# Fitting a nanobody to a mixed polar and nonpolar site

A surface that mixes charged groups with exposed leucines and tyrosines poses a problem of balance. A binder must cover the nonpolar side chains while giving any polar group it buries a substitute for water. The target here, a pterin-binding domain-containing protein from Halobacteria, presents such a surface across helical segments and a short loop.

Target sequence: MNLKMAHEPNDADGLILNTLTEGRNSPQNLADKLDYSRQYVQNRLQLLNAAEFVENIGGGLYELTDKGRDEIGAPERDQLERVADALDEIEAAFERGDPEAARAALEQAQEAISDTNSND

The binder is a nanobody (VHH) with this starting sequence: QGQLVESGGGLVQPGGSLRLSCADAGDTFSKFAMAWYRQAPGKERELVARISKKGMIKYADFVKGRFTISRDNAKSTLYLQMNSLKPEDTAMYYCARIENPPNNQEPYTYWGQGTRVTVSA

Structure prediction before any mutation:
């Protein structure tokens, strides 16, 4: 367990980040899975959010950022998942009449595709 | 809370196997998450594997399927089966009990005395 935080790194931070590589999660579910109190996990998540390793995505859920994946050495999300997510956002942006959001999502899909081209 | 007593360490050749055991002398074993940590000379103590009271397991990345943690609540015993051992697995291995104090305080880790594992030809 080798996560480094600015002031007081601990094993719980690493366990939380590692668990979030499996998908978005809530403080209560993380606490239940890791046998910590909910408030302790919430406190750690607030510190991890301030360090930009996780983000609160609404509905009481947190997910790992790209910075958080780099910090623990986790592999990047699958290219197909990234493209699929961007395509879902393009559709949603058109339904709500938001062409700027659709353009941003298209750029993200293009970035996900080009990452493979740069590696051979 | 009872004392934690590790056993099963020793000298083994690369590619070999060992099974570590940790007996909890108390009667509250099933109420806690349990873990194995290790510390090699000159390095910080690091998590190897953790098992929740309900049996959910997390492994450190370096384990890569070579080790298996398990617990037997009826015998108050924690196990670590170590296969395909490498020289870099040489370390003191510690059993740990993770205790959650009330009032959202930081969890307290109760350590065993450790058992030594040496992997060399």
């Amino acid at each position: 367990m080798n996560l480094k935080m600015a002031h007081e790194p601990n094993d719980a931070d690493g366990l939380i980040l590692n668990t979030l590589t499996e998908g978005r999660n809530s403080p209560q579910n993380l606490a239940d899975k890791l046998d910590y109190s909910r408030q302790y996990v919430q406190n750690r998540l607030q510190l991890l959010n301030a360090a930009e390793f996780v983000e609160n995505i609404g509905g009481g859920l947190y997910e790992l950022t790209d910075k958080g994946r780099d910090e623990i050495g986790a592999p990047e999300r699958d290219q197909l998942e990234r493209v699929a997510d961007a395509l879902d956002e393009i559709e949603a942006a058109f339904e709500r009449g938001d062409p700027e959001a659709a353009r941003a999502a298209l750029e993200q899909a293009q970035e996900a595709i080009s990452d493979t081209n740069s590696n051979d | 809370q009872g004392q934690l007593v590790e056993s099963g360490g020793g000298l083994v050749q690369p590619g070999g196997s060992l099974r570590l055991s940790c007996a909890d002398a108390g009667d509250t074993f099933s109420k806690f998450a349990m873990a194995w940590y290790r510390q090699a000379p000159g390095k910080e103590r690091e998590l190897v594997a953790r098992i929740s009271k309900k049996g959910m397991i997390k492994y450190a990345d370096f384990v890569k399927g070579r080790f298996t943690i398990s617990r037997d609540n009826a015998k108050s015993t924690l196990y670590l089966q170590m296969n395909s051992l490498k020289p870099e697995d040489t370390a003191m291995y510690y059993c740990a009990r993770i205790e959650n104090p009330p009032n959202n305080q930081e969890p307290y880790t109760y350590w065993g005395q450790g058992t030594r594992v040496t992997v060399s030809a």

All structures and outcomes here are computed rather than measured, so read every effect on binding as a prediction. Residues are numbered sequentially along each chain, with no antibody scheme.

In the starting model, the binder's CDR2 lies across the target's helical residues L15, E22, K33 and L34 and reaches D35 in the loop. CDR3 meets target D35 and Y36 and extends to Q39 and Y40 on the following helix. Binder A33 in CDR1 also touches target D35, and framework residue Y37 hydrogen-bonds to target D11. Each trial makes one swap in the incumbent, the best design so far, and is judged against it.

## The target loop and its flanks

Trial 1 makes the swap P107W in CDR3, where the proline rests against target Y36 and Y40. Note that P107W is expected to weaken the complex, so the starting design remains the incumbent. The variant cannot be placed reliably on the target, which leaves its contacts unknown. One possibility is that an indole is too bulky for a space that suits proline's compact ring.

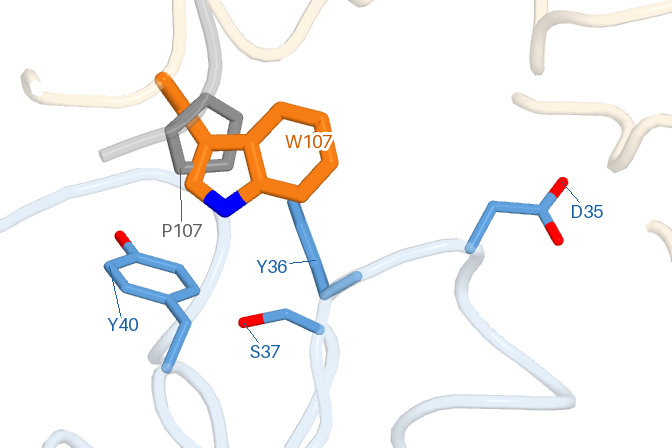
P107W is laid onto the earlier design's pose, with the old side chain gray, the new one orange, and target D35, Y36, S37 and Y40 blue. Dashes in these pictures mark polar contacts in a single prediction; some don't hold up in repeat predictions, and the text doesn't count them.

Trial 2 tests R50V in CDR2. The arginine lies against target L15 and donates a hydrogen bond to the backbone of target L34. Swapped into the incumbent, R50V is predicted to impair binding, and it is set aside. Again the model offers no trustworthy arrangement of the complex. Valine is short and has no side-chain donor, so it probably cannot replace either the reach or the polar tip of arginine.

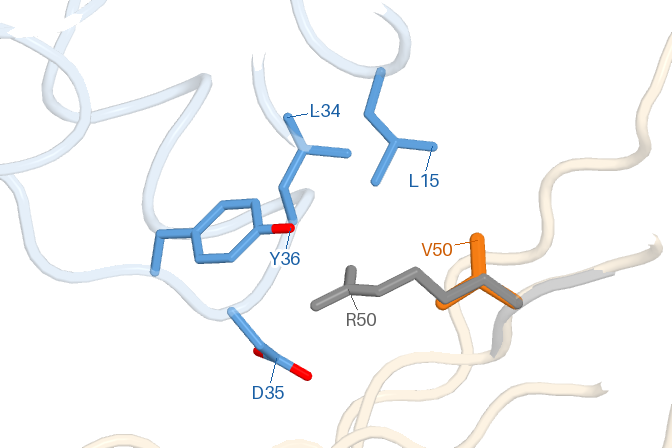
R50V is overlaid on the earlier design's pose beside target L15, L34, D35 and Y36.

Trial 3 introduces N104P in CDR3, replacing an asparagine that touches target Q39. With N104P installed, the nanobody is expected to prove a roughly equivalent binder, and the incumbent stands. Proline touches Q39 as well, which suggests that this contact does not need the asparagine's amide.

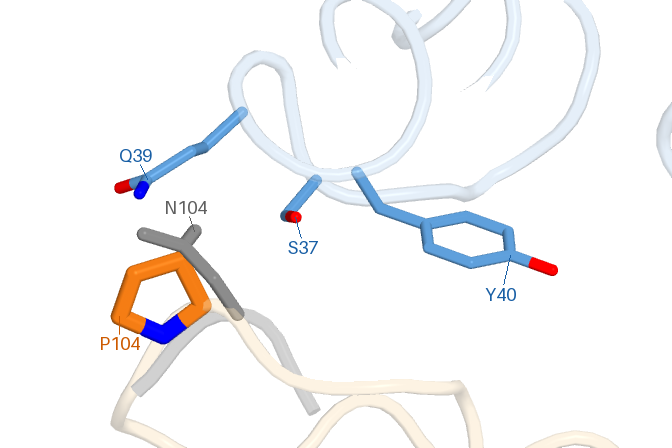
N104P is shown with target S37, Q39 and Y40.

## The helical contacts of CDR2 and CDR3

Trial 4 makes the swap K58Y in CDR2. The lysine leans on target L15 and forms a salt bridge with target E22. K58Y is expected to strengthen the complex greatly, and the variant becomes the incumbent. The tyrosine gives up the salt bridge but covers both L15 and N18 of the target. An exposed ion pair often contributes little because water already solvates its charges well, and a broad ring laid against the helix is likely worth more here.

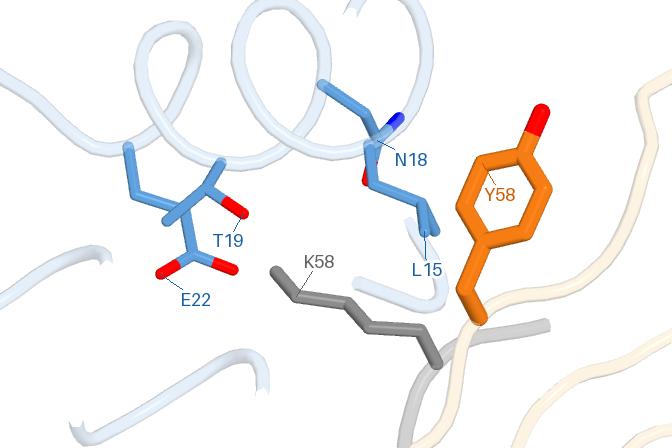
K58Y is shown with target L15, N18, T19 and E22.

Trial 5 tests R50K. In the incumbent, the arginine touches target L15 and Y36 and hydrogen-bonds to the L34 backbone. Swapped in, lysine is predicted to impair binding severely, so arginine stays. The lysine keeps the L15 contact and the backbone bond, and it hydrogen-bonds to Y36 without lying against it. Binder K53 also gains a salt bridge with target D35. Positive charge appears insufficient at position 50, where the flat guanidinium group may offer Y36 a surface that a small ammonium group cannot.

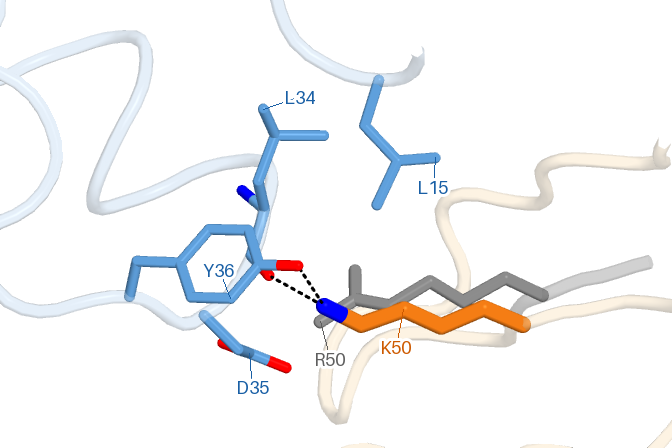
R50K is shown with target L15, L34, D35 and Y36.

Trial 6 introduces N104H, at the CDR3 asparagine that touches target Q39. With histidine installed, the nanobody is predicted to bind about as well as before, and the swap is not retained. The imidazole meets Q39 in turn. Since an amide, a proline ring and an imidazole fare alike, this contact seems to discriminate little among side chains.

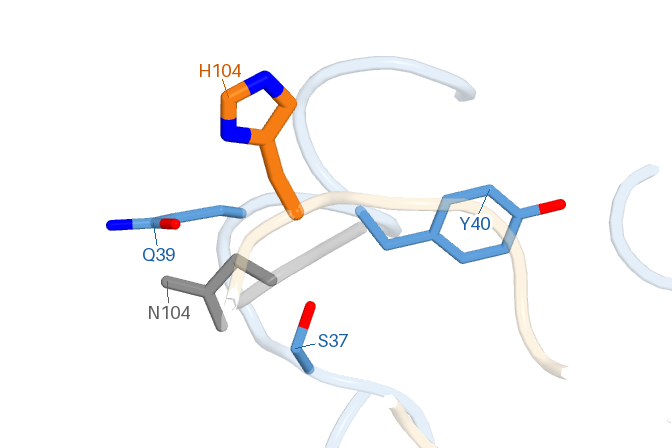
N104H is shown with target S37, Q39 and Y40.

Trial 7 makes the swap M56Y in CDR2, where methionine sits among target T19, K33 and L34. Note that M56Y is expected to strengthen the complex, and it joins K58Y in the incumbent. The tyrosine retains the contacts with K33 and L34, no longer rests on T19, and adds a hydrogen bond to target E22. The likely advantage is its dual character: the ring covers nonpolar atoms while the hydroxyl reaches the carboxylate that binder K58 once engaged.

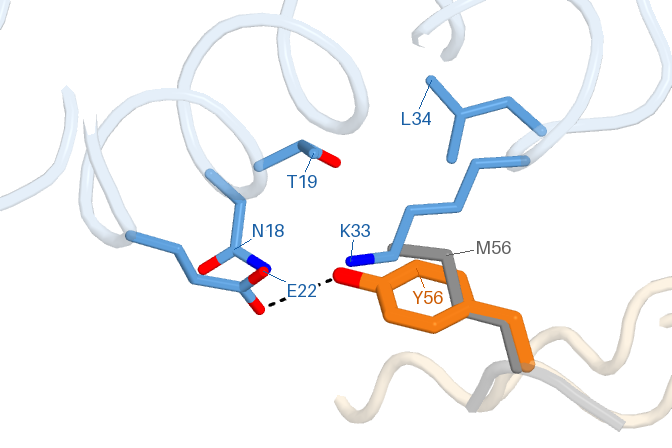
M56Y is shown with target N18, T19, E22, K33 and L34.

## CDR2 around target L15

Trial 8 tests Y58L, replacing the ring that covers target L15 and N18. Swapped into the incumbent, Y58L impairs the modelled binding, so tyrosine is kept. Leucine still touches L15 but loses N18, while binder Y56 settles against target T19. Both lysine and leucine miss N18 and fare worse than tyrosine, which suggests that breadth of coverage matters more here than hydrophobicity alone.

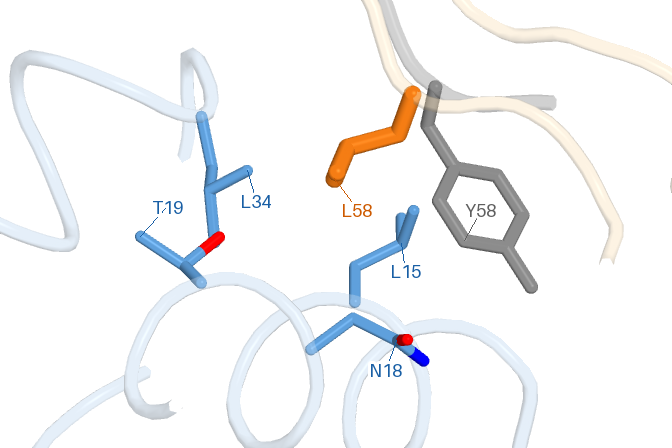
Y58L is shown with target L15, N18, T19 and L34.

Trial 9 repeats R50K, now with tyrosine at binder position 56. Here the arginine lies against target L15 and Y36 and hydrogen-bonds to both Y36 and the L34 backbone. With R50K installed, the nanobody is expected to prove a far inferior binder, and the incumbent is unchanged. Lysine preserves those hydrogen bonds and the L15 contact, but its close fit against Y36 is gone, as is the bond from binder Y56 to target E22. Arginine may therefore help to seat neighbouring parts of CDR2 as well as making its own contacts.

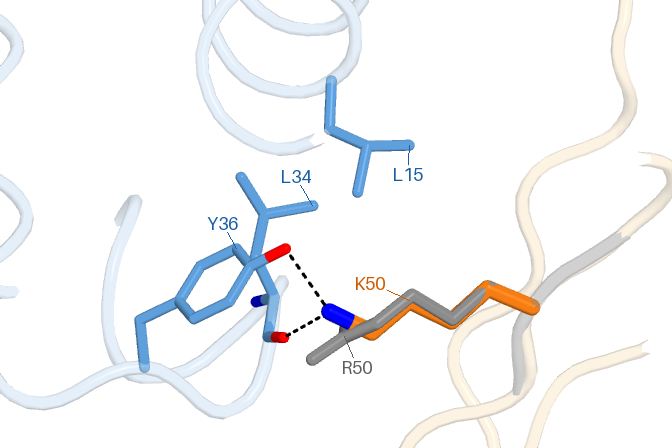
R50K is shown with target L15, L34 and Y36, with the old binder laid onto the new pose.

Trial 10 introduces R50Y, at the same arginine spanning target L15, L34 and Y36. R50Y is expected to weaken the complex and is dropped. Tyrosine touches L15 and still bonds to the L34 backbone, but it loses Y36 altogether, and binder Y56 again loses its bond to target E22. A hydroxyl on a ring apparently reproduces only part of the arginine's role. The contacts do not explain why tyrosine costs less than lysine.

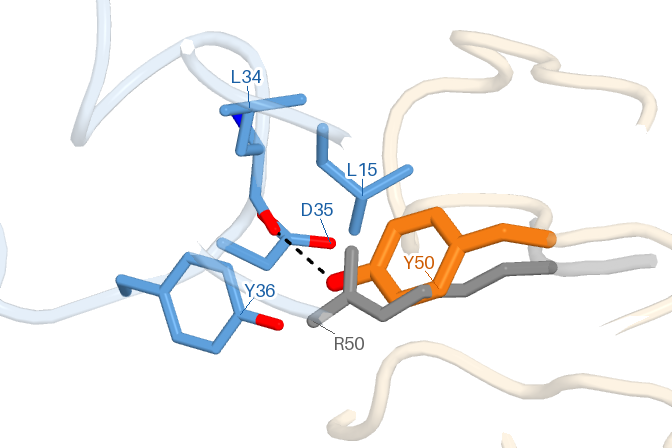
R50Y is shown with target L15, L34, D35 and Y36.

## CDR3 along target Y36 to Y40

Trial 11 tests P107E, at the proline nestled against target Y36 and Y40. Swapped into the incumbent, P107E is predicted to impair binding sharply, and proline stays. Glutamate touches Y36 and hydrogen-bonds to it but leaves Y40. Binder E106 also loses Y40, which binder P101 now meets instead. A proline ring pairs well with aromatic faces, whereas a carboxylate in the same place probably pays heavily for shedding water and may shift the loop.

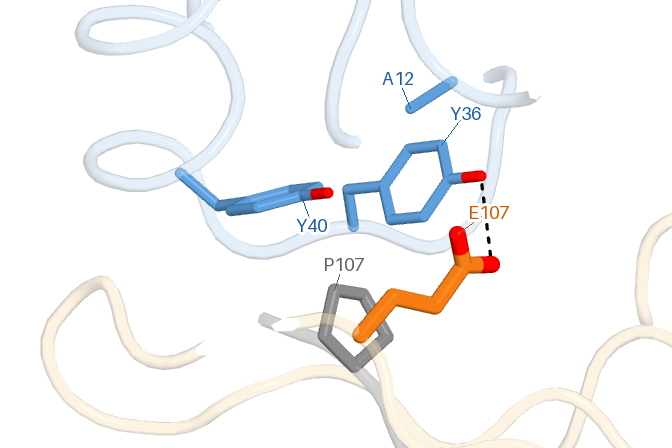
P107E is shown with target A12, Y36 and Y40.

Trial 12 makes the swap P107I, again replacing the proline that meets target Y36 and Y40. With isoleucine installed, the nanobody is predicted to be an inferior binder, so the incumbent holds. Isoleucine touches both tyrosines, and the backbone of binder N104 gains a hydrogen bond to target S37, but binder E106 loses Y40. Nonpolar character seems to supply only part of what is needed. Proline also restricts the backbone, which may hold its neighbour in place.

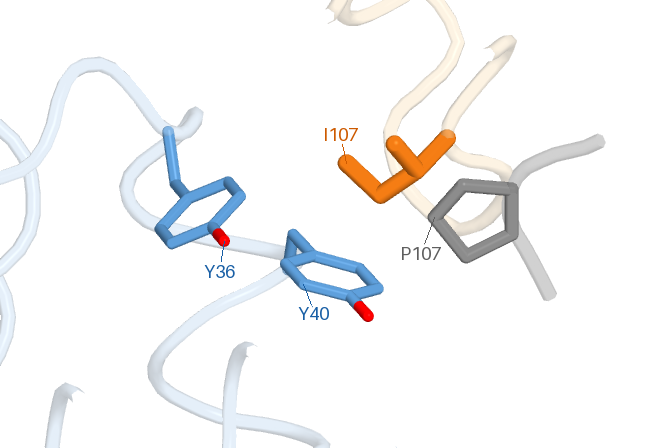
P107I is shown with target Y36 and Y40.

Trial 13 introduces N104V, at the asparagine resting on target Q39. Note that N104V is expected to strengthen the complex, and it is carried forward with K58Y and M56Y. Valine leaves Q39, and its backbone hydrogen-bonds to target S37. Binder N100 trades its bond to the backbone of target D35 for bonds to the backbone of S37, and framework residue L47 comes against target D11. The benefit is probably indirect. Unlike asparagine, proline or histidine, valine branches at its beta carbon and favors an extended backbone, which may align CDR3 with the target loop.

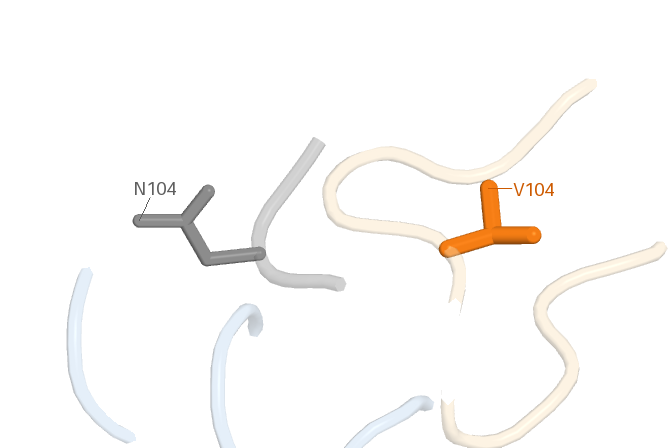
N104V is shown with the old binder laid onto the new pose and no target residue close enough to be drawn.

## CDR2 beside target K33 to Y36

Trial 14 tests S52H in CDR2, where the serine only grazes target K33 and D35. Swapped into the incumbent, S52H is predicted to impair binding and is not kept. Histidine presses against target L34 and D35. Binder Y56 exchanges a hydrogen bond to target T19, present in the incumbent, for one to N18, and the backbone of binder V104 loses its bond to target S37. The larger side chain seems to gain local contact by displacing the binder elsewhere.

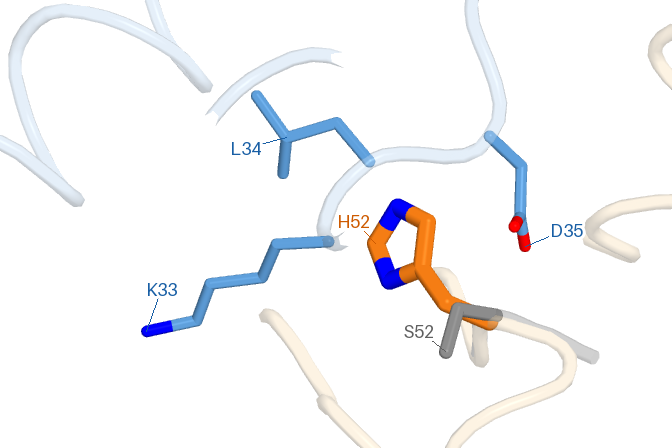
S52H is shown with target K33, L34 and D35, with the old binder laid onto the new pose.

Trial 15 makes the swap R50F. The arginine still lies against target L15 and Y36 and hydrogen-bonds to Y36 and the L34 backbone. With R50F installed, the nanobody is expected to prove a much poorer binder, and arginine is retained. Phenylalanine touches L15 and L34 but makes no hydrogen bond and misses Y36. Elsewhere, binder L47 parts from target D11, binder Y56 loses its bond to target E22, and the main-chain bond between binder N100 and target S37 disappears. The missing hydroxyl may explain why phenylalanine costs more than tyrosine did, since the ring could cover a backbone carbonyl without offering it a partner.

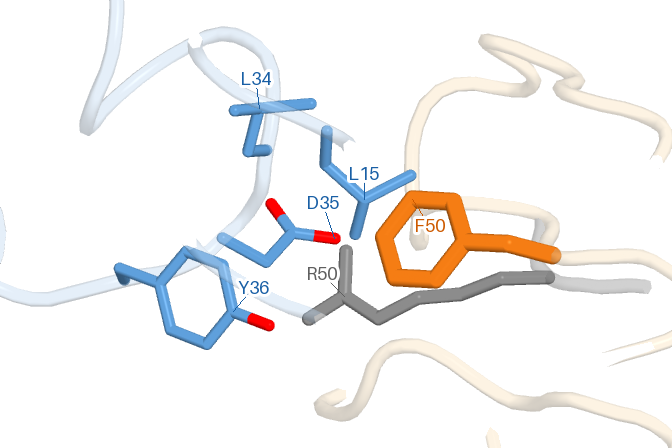
R50F is shown with target L15, L34, D35 and Y36.

## The interface as a whole

The best design of the series carries M56Y, K58Y and N104V. It is predicted to bind far better than the starting design, and its interface is modelled with confidence.

Final sequence: QGQLVESGGGLVQPGGSLRLSCADAGDTFSKFAMAWYRQAPGKERELVARISKKGYIYYADFVKGRFTISRDNAKSTLYLQMNSLKPEDTAMYYCARIENPPNVQEPYTYWGQGTRVTVSA

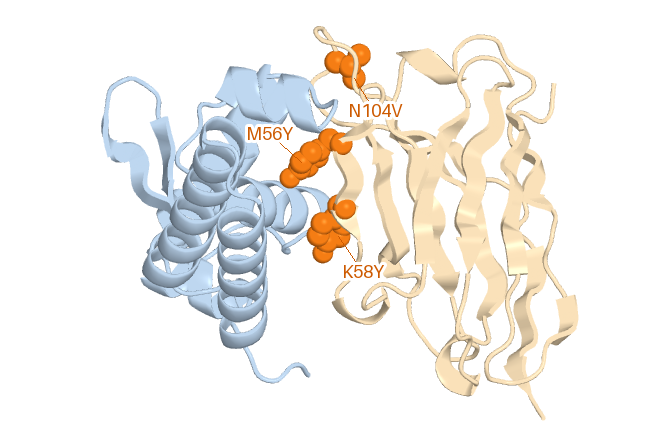
The whole final complex is shown with the target pale blue, the binder pale orange, and the side chains changed by M56Y, K58Y and N104V as orange spheres.

Against this target's helices, the predictions favor tyrosines in CDR2. Binder Y58 covers target L15 and N18, while binder Y56 rests on target K33 and L34 and hydrogen-bonds to T19 and E22. Position 50 favors arginine, which combines hydrogen bonding to target Y36 and the L34 backbone with a close fit against L15 and Y36. Lysine, valine, tyrosine and phenylalanine are best avoided there. At position 52, the small serine is preferred to histidine.

In CDR3, the predictions favor proline at 107 against target Y36 and Y40, and they disfavor tryptophan, isoleucine and especially glutamate. Position 104 tolerates several side chains but does best with valine, apparently because it helps its own backbone and binder N100 engage target S37. Binder A33 and K53 at target D35, Y37 and L47 at target D11, and Q105 and E106 at target Q39 and Y40 complete the modelled interface, although their preferences are untested. Overall, the predictions favor broad side chains with polar tips across the helices, and compact residues that shape the binder's backbone beside the target loop.